The surface we are looking at is mostly a spread of beta strands on the Ena/VASP-like protein, with loops at its edges and a little of one helix. Arginines, a glutamine, asparagines and a tyrosine share it with valines and a leucine, and our binder, a nanobody, lies across them. All the structures and binding effects here are predicted by computation, and none has been measured in a laboratory.

Here is the target: MASGSSICQARASVMVYDDTSKKWVPIKPGQQGFSRINIYHNTATNTFRVVGVKLQDQQVVINYSIVKGLKYNQATPTFHQWRDARQVYGLNFASKEEATTFSNAMLFALNIMNSQDGGK

And here is the starting nanobody: EVQLVESGGRLVRTGGSLRLSCAASGLTFSNYAMSWFRQAPGKEREVVADILGSSGSAWHADFVKGRFTISRDNAKNTVYLQMNSLKPEDTAVYYCARDQHYGGIPSNHWGQGTQVTVSS

Folding the sequences together gives this model.
């Protein structure tokens, strides 16, 4: 599997919004904790992924292909979110600096994705 | 190929200090997050500290916060763990690890570790 290049790193707790309980909950049940979040750039296909690996057990908790048109909302300086048809995802960052680093890289990726007309 | 060599572990008295080193070889050390883990006999391996590659931002587990400090020197391809105020419960083999996760595969790049023994 191609590794791609990481364009940023940050630490965050990865959350999803549970409509039933009206609460943000960890994306993986039963575990709270920080994950290391990378955005990987596959330069051959010019695509991007958000990959989060939990610090304690090194398990992948999120592996999300960034798509054209994704709307990234910086709800607070340390909590950012986006949604697709099935879920609302949240990142609760370890610090404001890490949140800013991640959001700058996400916006960079989205700018590239959104400027690709009709291509792949 | 990544090679990680931990060193600096030895016998120290309670309250003492020690600095561990992890020399890394590889193409792009500065792009990867690095971590220290430890494992005592009969216990699970546990993360002690993490340092991001891009920003150099550090994180420490609560049980070592204030006593241990992770740092890196990208020019020397080396990550450090400064351990102060050592306690007998810090006795363990200490390992460094490089973040390789993309696509969900856990990191298996461990060195042989370095033994730290803290005596009364």
């Amino acid at each position: 599997m191609a590794s791609g290049s990481s364009i940023c790193q940050a630490r965050a707790s990865v959350m999803v919004y549970d409509d039933t309980s009206k609460k943000w909950v960890p994306i993986k049940p039963g575990q709270q904790g920080f994950s290391r979040i990378n955005i990987y750039h596959n330069t051959a296909t010019n695509t991007f992924r958000v990959v989060g690996v939990k610090l304690q057990d090194q398990q992948v908790v999120i592996n999300y292909s960034i798509v054209k048109g994704l709307k990234y909302n910086q709800a607070t300086p340390t909590f950012h979110q986006w949604r697709d048809a099935r879920q609302v995802y949240g990142l609760n960052f370890a610090s404001k600096e890490e949140a800013t680093t991640f959001s700058n890289a996400m916006l960079f990726a989205l700018n590239i994705m959104n400027s690709q007309d009709g291509g792949k | 190929e990544v090679q990680l060599v931990e060193s600096g572990g030895r016998l120290v008295r309670t309250g003492g200090s020690l600095r561990l080193s992890c020399a890394a070889s590889g193409l792009t050390f500065s792009n990867y997050a690095m971590s220290w883990f430890r494992q005592a006999p009969g216990k699970e391996r546990e993360v002690v500290a993490d340092i991001l590659g891009s920003s150099g931002s550090a994180w420490h587990a609560d049980f070592v916060k204030g006593r241990f400090t992770i740092s890196r020197d990208n020019a020397k391809n080396t990550v450090y763990l400064q351990m102060n105020s050592l306690k007998p419960e810090d006795t363990a083999v200490y390992y460094c690890a490089r973040d390789q996760h993309y696509g969900g595969i856990p990191s298996n790049h461990w060195g042989q570790g370095t033994q730290v023994t803290v005596s009364s």

Numbering runs sequentially along each chain, with no antibody scheme. From CDR2, the binder's Asp50 forms salt bridges with target Arg11 and Arg36, while CDR3 reaches target Arg36, Asn38 and Tyr40. The binder's framework residues Phe37 and Val47 rest against the target loop carrying Leu55, Gln56 and Gln58. Each trial is built on the best design so far, the current lead, and compared with it.

We begin with L52R, which is predicted to impair binding severely. The binder's Leu52, in CDR2, nestles against target Gln9, Arg11, Arg36 and Glu98. With arginine there, the nanobody has no reliable placement, so we have no new contacts to inspect. A reasonable inference is that a long, positive side chain sits badly among the target's arginines.

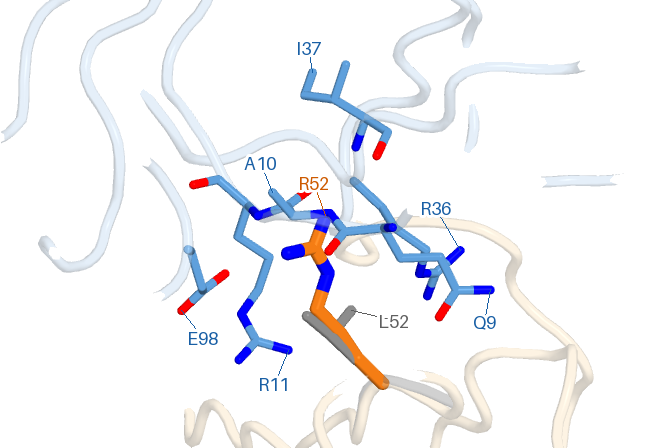
L52R overlaid on the lead's pose near target Gln9, Arg11, Arg36 and Glu98, with the old side chain gray, the new one orange and target residues blue. Only one of the repeated predictions is pictured each time, with dashes for its possible hydrogen bonds; some don't hold up in repeat predictions, and the text doesn't count them.

The Y102G variant is predicted to lose a great deal of affinity. In the current lead, Tyr102 of CDR3 leans on target Ser3 and Tyr40, and the variant cannot be positioned with confidence. Glycine both removes the ring and loosens the backbone, and either could be responsible.

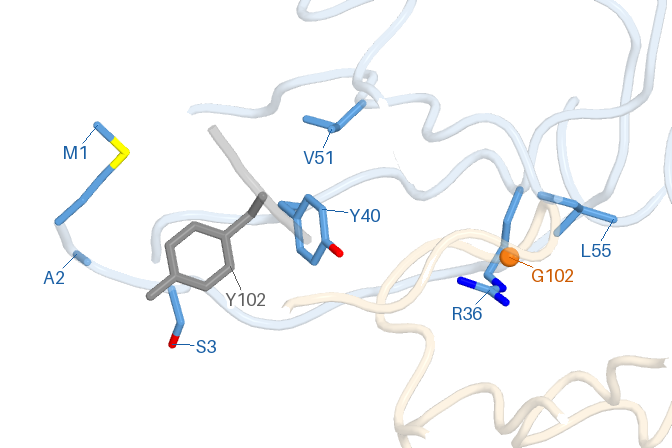
Y102G overlaid on the lead's pose, with target Ser3, Tyr40 and Val51.

L52Y+G53N yields a binder expected to grip the target far less firmly than the current lead. Next to Leu52, the binder's Gly53 makes a backbone hydrogen bond to target Gln9. Enlarging both residues may crowd this close approach, but no dependable complex emerges, and we cannot divide the blame.

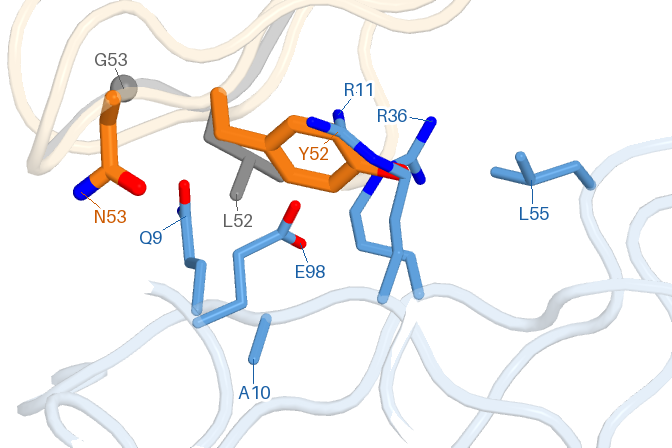
L52Y+G53N overlaid on the lead's pose, with target Gln9, Arg11 and Arg36.

D99I is computed to weaken binding sharply. Asp99, in the binder's CDR3, lies against target Arg36, forms a salt bridge with it and hydrogen bonds to Asn38. Isoleucine can supply neither polar interaction, which may be why this variant finds no convincing fit.

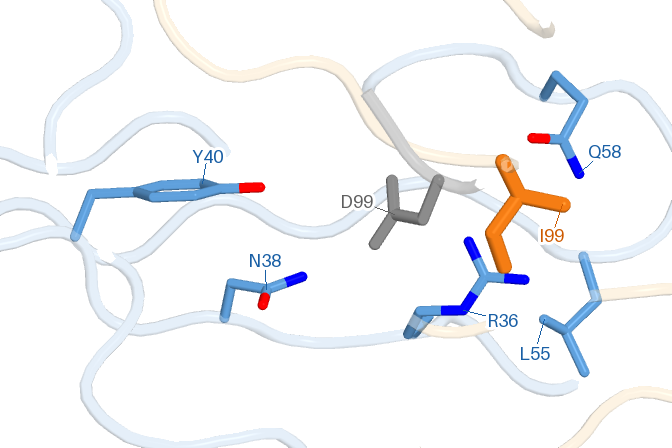
D99I overlaid on the lead's pose, with target Arg36, Asn38 and Tyr40.

The D99Y+G104F variant is expected to give up much of its affinity. Tyrosine takes away the charge facing target Arg36, while phenylalanine adds bulk at the binder's Gly104, which has no consistent contact. The resulting arrangement is uncertain. The lost salt bridge is a plausible cause, though the phenylalanine may contribute.

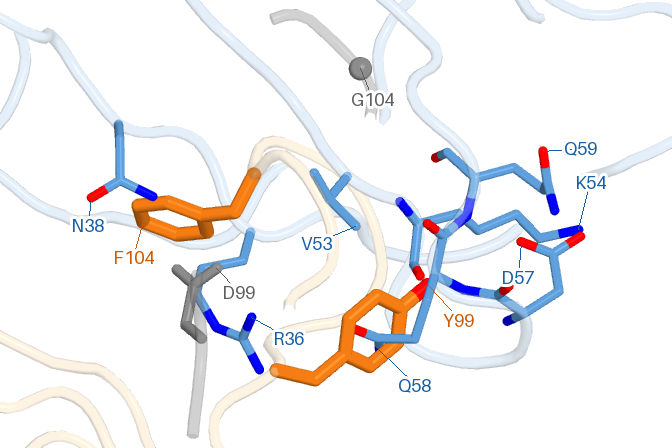
D99Y+G104F overlaid on the lead's pose, with target Arg36, Asn38, Val53 and Gln58.

L52R+G53L gives a binder with a much looser predicted grip. We cannot tell what becomes of the packing around the binder's Leu52, or of the bond from its Gly53 to target Gln9, because the complex is poorly defined. The arginine is already unfavorable alone, and a leucine next door does not rescue it.

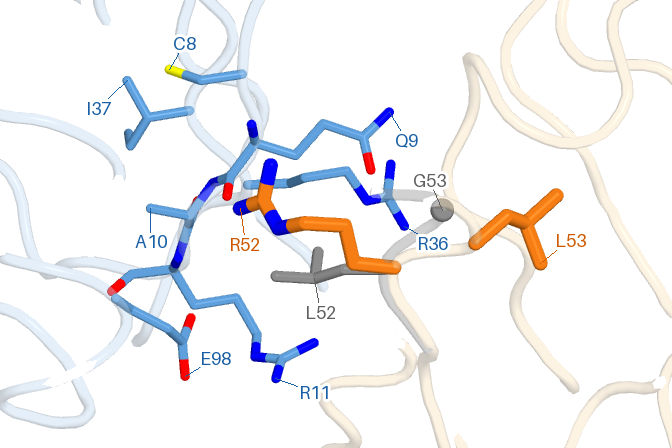
L52R+G53L overlaid on the lead's pose, with target Gln9, Ala10, Arg11 and Arg36.

N31Q+A58N is expected to do substantial harm to binding. The binder's Asn31, in CDR1, has a backbone hydrogen bond to target Gln9, and its Ala58, in CDR2, only grazes Arg11. These look like mild substitutions, yet the variant has no trustworthy placement. The contacts do not explain so large an effect.

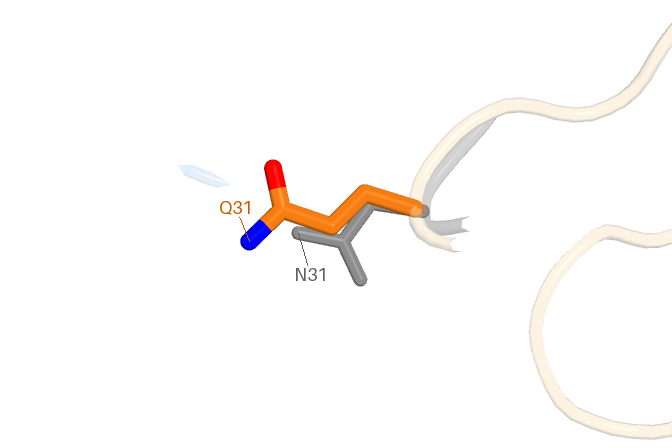
The N31Q substitution, with no target residue near enough to draw.

The S35R+Y102F variant is computed to lose affinity heavily. Ser35, in the binder's CDR1, hydrogen bonds to target Arg36, so arginine here would bring bulk and positive charge toward another arginine. Phenylalanine keeps the ring that meets target Ser3 and Tyr40 but drops the hydroxyl. Chemistry makes the arginine the likelier culprit, although without a clear structure or separate variants that remains a guess.

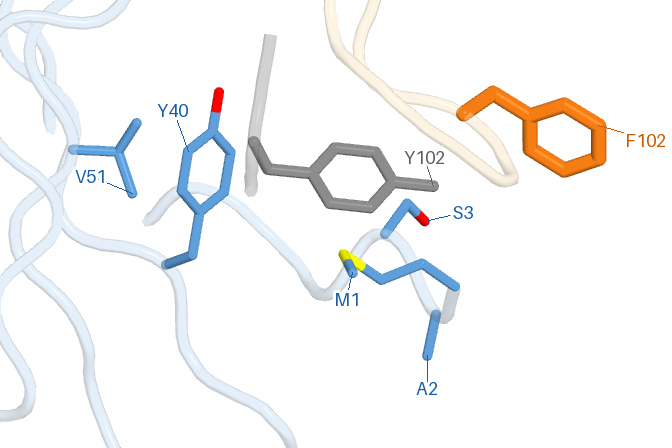
Y102F overlaid on the lead's pose, with target Ser3, Tyr40 and Val51.

L52E yields a binder predicted to hold on far less firmly. You might expect an acid to suit target Arg11 and Arg36, but the variant settles into no credible position. Since both charges fare badly at binder position 52, the site seems to favor leucine's shape and nonpolar surface.

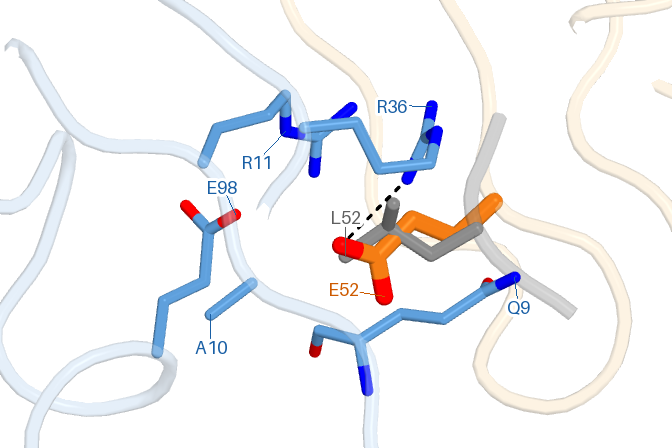
L52E beside target Gln9, Arg11, Arg36 and Glu98.

Y32H+D99E is predicted to improve binding. The binder's Glu99 keeps the salt bridge and packing with target Arg36 and the hydrogen bond to Asn38, and it adds a hydrogen bond to Gln9. In CDR1, Tyr32 only brushes target Gln9, and His32 makes no lasting contact. Elsewhere, the binder's Pro106 comes to rest on target Tyr40 and Val53, while its Asn31 and Ser35 lose their bonds to Gln9 and Arg36, respectively. Glutamate offers the same charge with a longer reach, which is an attractive explanation, but neither substitution is tested alone. We carry both forward as the current lead.

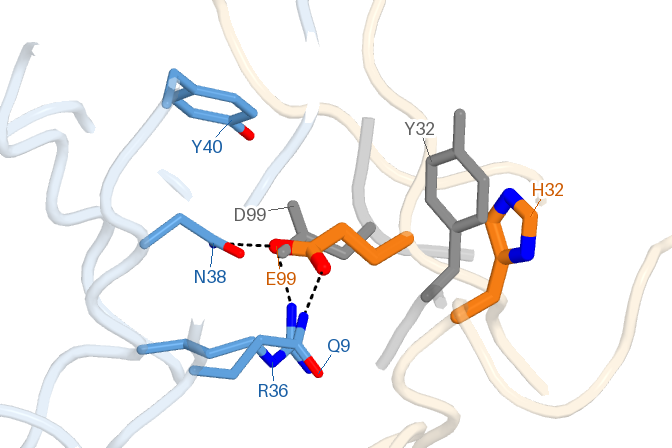
Y32H+D99E with target Gln9, Arg36, Asn38 and Tyr40.

The S57E+G104A variant is predicted to fall far below this lead in affinity. Ser57, in CDR2, hydrogen bonds to target Arg11 through both backbone and side chain, and Gly104, in CDR3, now skims target Ser3, Arg49 and Val51. Both spots may have room only for small residues, though the variant's placement is too doubtful to show which matters.

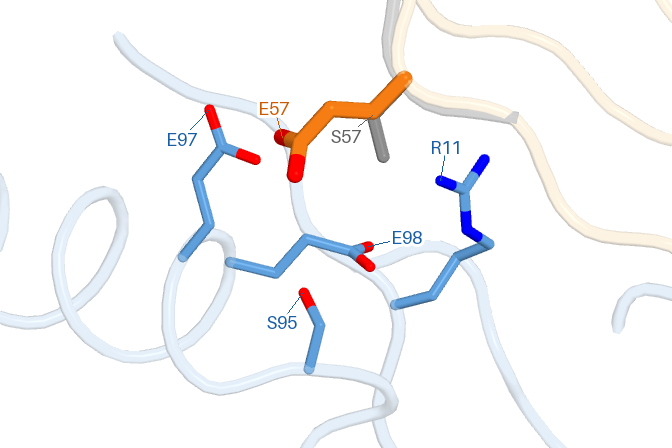
S57E overlaid on the lead's pose, with target Arg11, Glu97 and Glu98.

D50M+W59Y produces a binder whose modelled grip is much weaker. In the lead's CDR2, Asp50 pairs with target Arg11 and Arg36 and touches Leu55, while Trp59 covers Arg11, Phe34 and Leu55. The variant sits differently, with Met50 against target Gly33 and Phe34, and Tyr59 against Leu55 alone. Losing the salt bridges plausibly frees the nanobody to shift, but the smaller ring may also play a part.

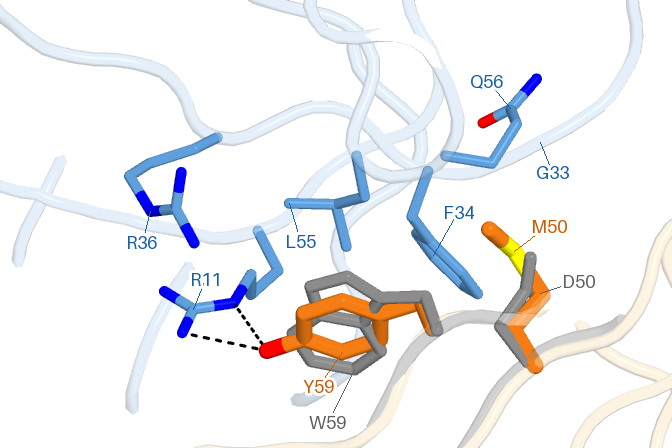
D50M+W59Y with the earlier binder overlaid on the new pose, near target Arg11, Gly33, Phe34, Arg36 and Leu55.

L52Y, now on its own, is computed to impair binding greatly. The binder's Leu52 fits against target Gln9, Arg11 and Arg36. With Tyr52 the nanobody docks another way, the new side chain touching target Gln32 and Gln56 and hydrogen bonding to the Gln32 backbone. The ring is perhaps too large for leucine's niche. Notice that new contacts need not mean a better interface.

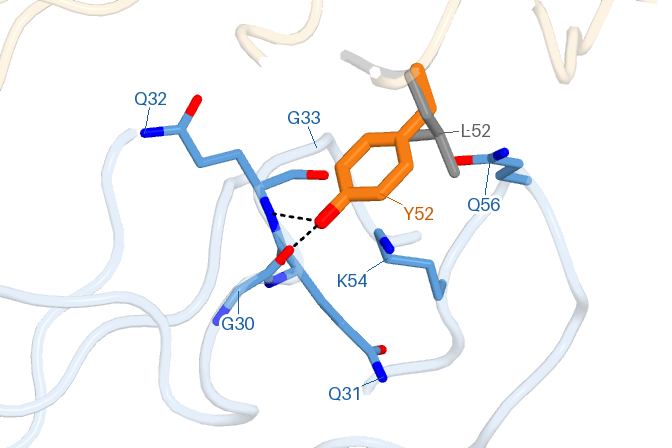
L52Y with the earlier binder overlaid on the new pose, near target Gln32 and Gln56.

The E99V variant is expected to suffer a large loss of affinity. The binder's Glu99 ties together target Gln9, Arg36 and Asn38, and with valine no well-defined complex appears. Taken with isoleucine and tyrosine earlier, this suggests that the position needs a carboxylate.

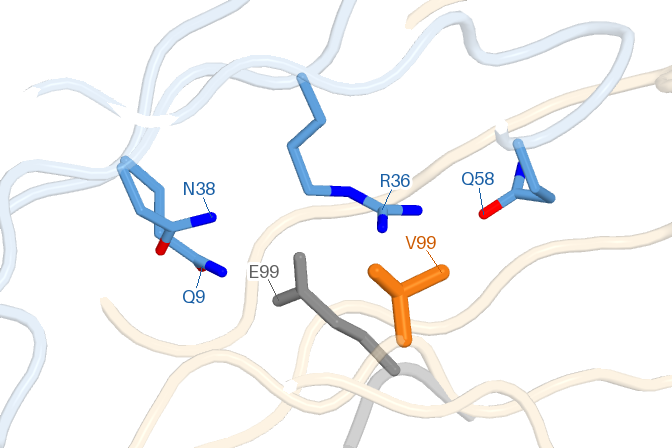
E99V overlaid on the lead's pose, with target Gln9, Arg36 and Asn38.

H101Y yields a binder predicted to grip more firmly than the current lead. His101, in CDR3, touches target Tyr40 and hydrogen bonds to it. Tyr101 gives up that bond but lies against both Tyr40 and Val51. Around it, the binder's Gly104 gains a backbone hydrogen bond to target Asn63, its Pro106 trades Tyr40 for Val60, and its Asn31 recovers the backbone bond to Gln9. The larger ring seems to cover this fairly nonpolar patch better and may help seat the whole loop. This substitution joins the lead.

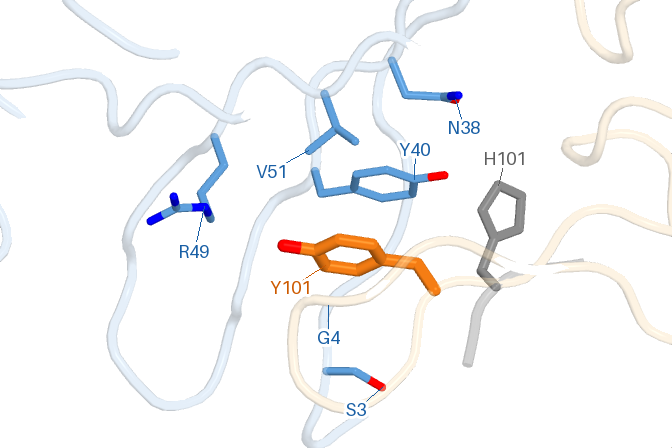
H101Y with target Asn38, Tyr40, Arg49 and Val51.

L52R, tried on this new background, is expected to damage binding badly. The binder's Leu52 now contacts target Gln9, Ala10, Arg11 and Arg36, and arginine again leaves the docking uncertain. The changes elsewhere apparently do nothing to make a positive charge welcome here.

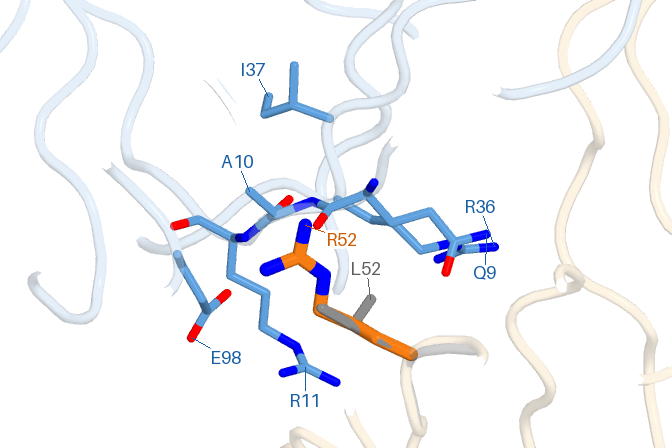
L52R overlaid on the updated lead's pose, with target Gln9, Ala10, Arg11 and Arg36.

The Y102S variant is predicted to keep roughly the affinity of the current lead. By now the binder's Tyr102 has only a glancing contact with target Ser3, and Ser102 has no persistent one, so there seems little to lose. Why is glycine so costly earlier? In that design the ring also rests on target Tyr40, and glycine is more flexible than serine, so either background or backbone could account for it. The lead keeps its tyrosine.

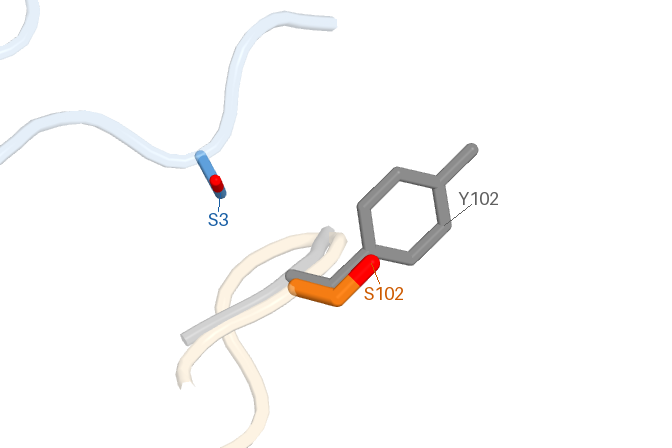
Y102S beside target Ser3.

The best design overall is therefore Y32H+D99E+H101Y. It is predicted to bind far better than the starting nanobody, with moderate confidence in the modelled interface.

Here is its sequence: EVQLVESGGRLVRTGGSLRLSCAASGLTFSNHAMSWFRQAPGKEREVVADILGSSGSAWHADFVKGRFTISRDNAKNTVYLQMNSLKPEDTAVYYCAREQYYGGIPSNHWGQGTQVTVSS

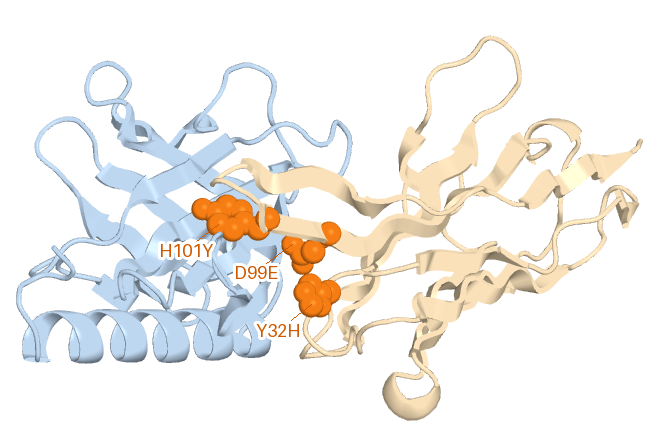
The whole final complex, with the target pale blue, the binder pale orange and the side chains of Y32H+D99E+H101Y as orange spheres.

So what does this target want from a binder? The predictions favor well-placed acids facing its arginines: binder Asp50 toward target Arg11 and Arg36, and binder Glu99 toward Arg36, with hydrogen bonds in the final model to Gln9, Asn38 and Tyr40. They favor a medium-sized nonpolar residue, leucine, at binder position 52, and a tyrosine at 101 over target Tyr40 and Val51. Around that core, the binder's Phe37, Val47, Trp59 and Pro106 pack along the target's stretch from Val51 to Val60. Its Gly53, Ser57 and Gly104 make backbone hydrogen bonds and are probably best kept small, although they are changed only in paired substitutions.

The predictions argue against charge or a bulky ring at binder position 52 and against removing the acid at 99. Less certainly, they discourage replacing the binder's Asp50 or putting arginine at 35. Binder position 102 accepts serine in the final design, but glycine there remains a risk.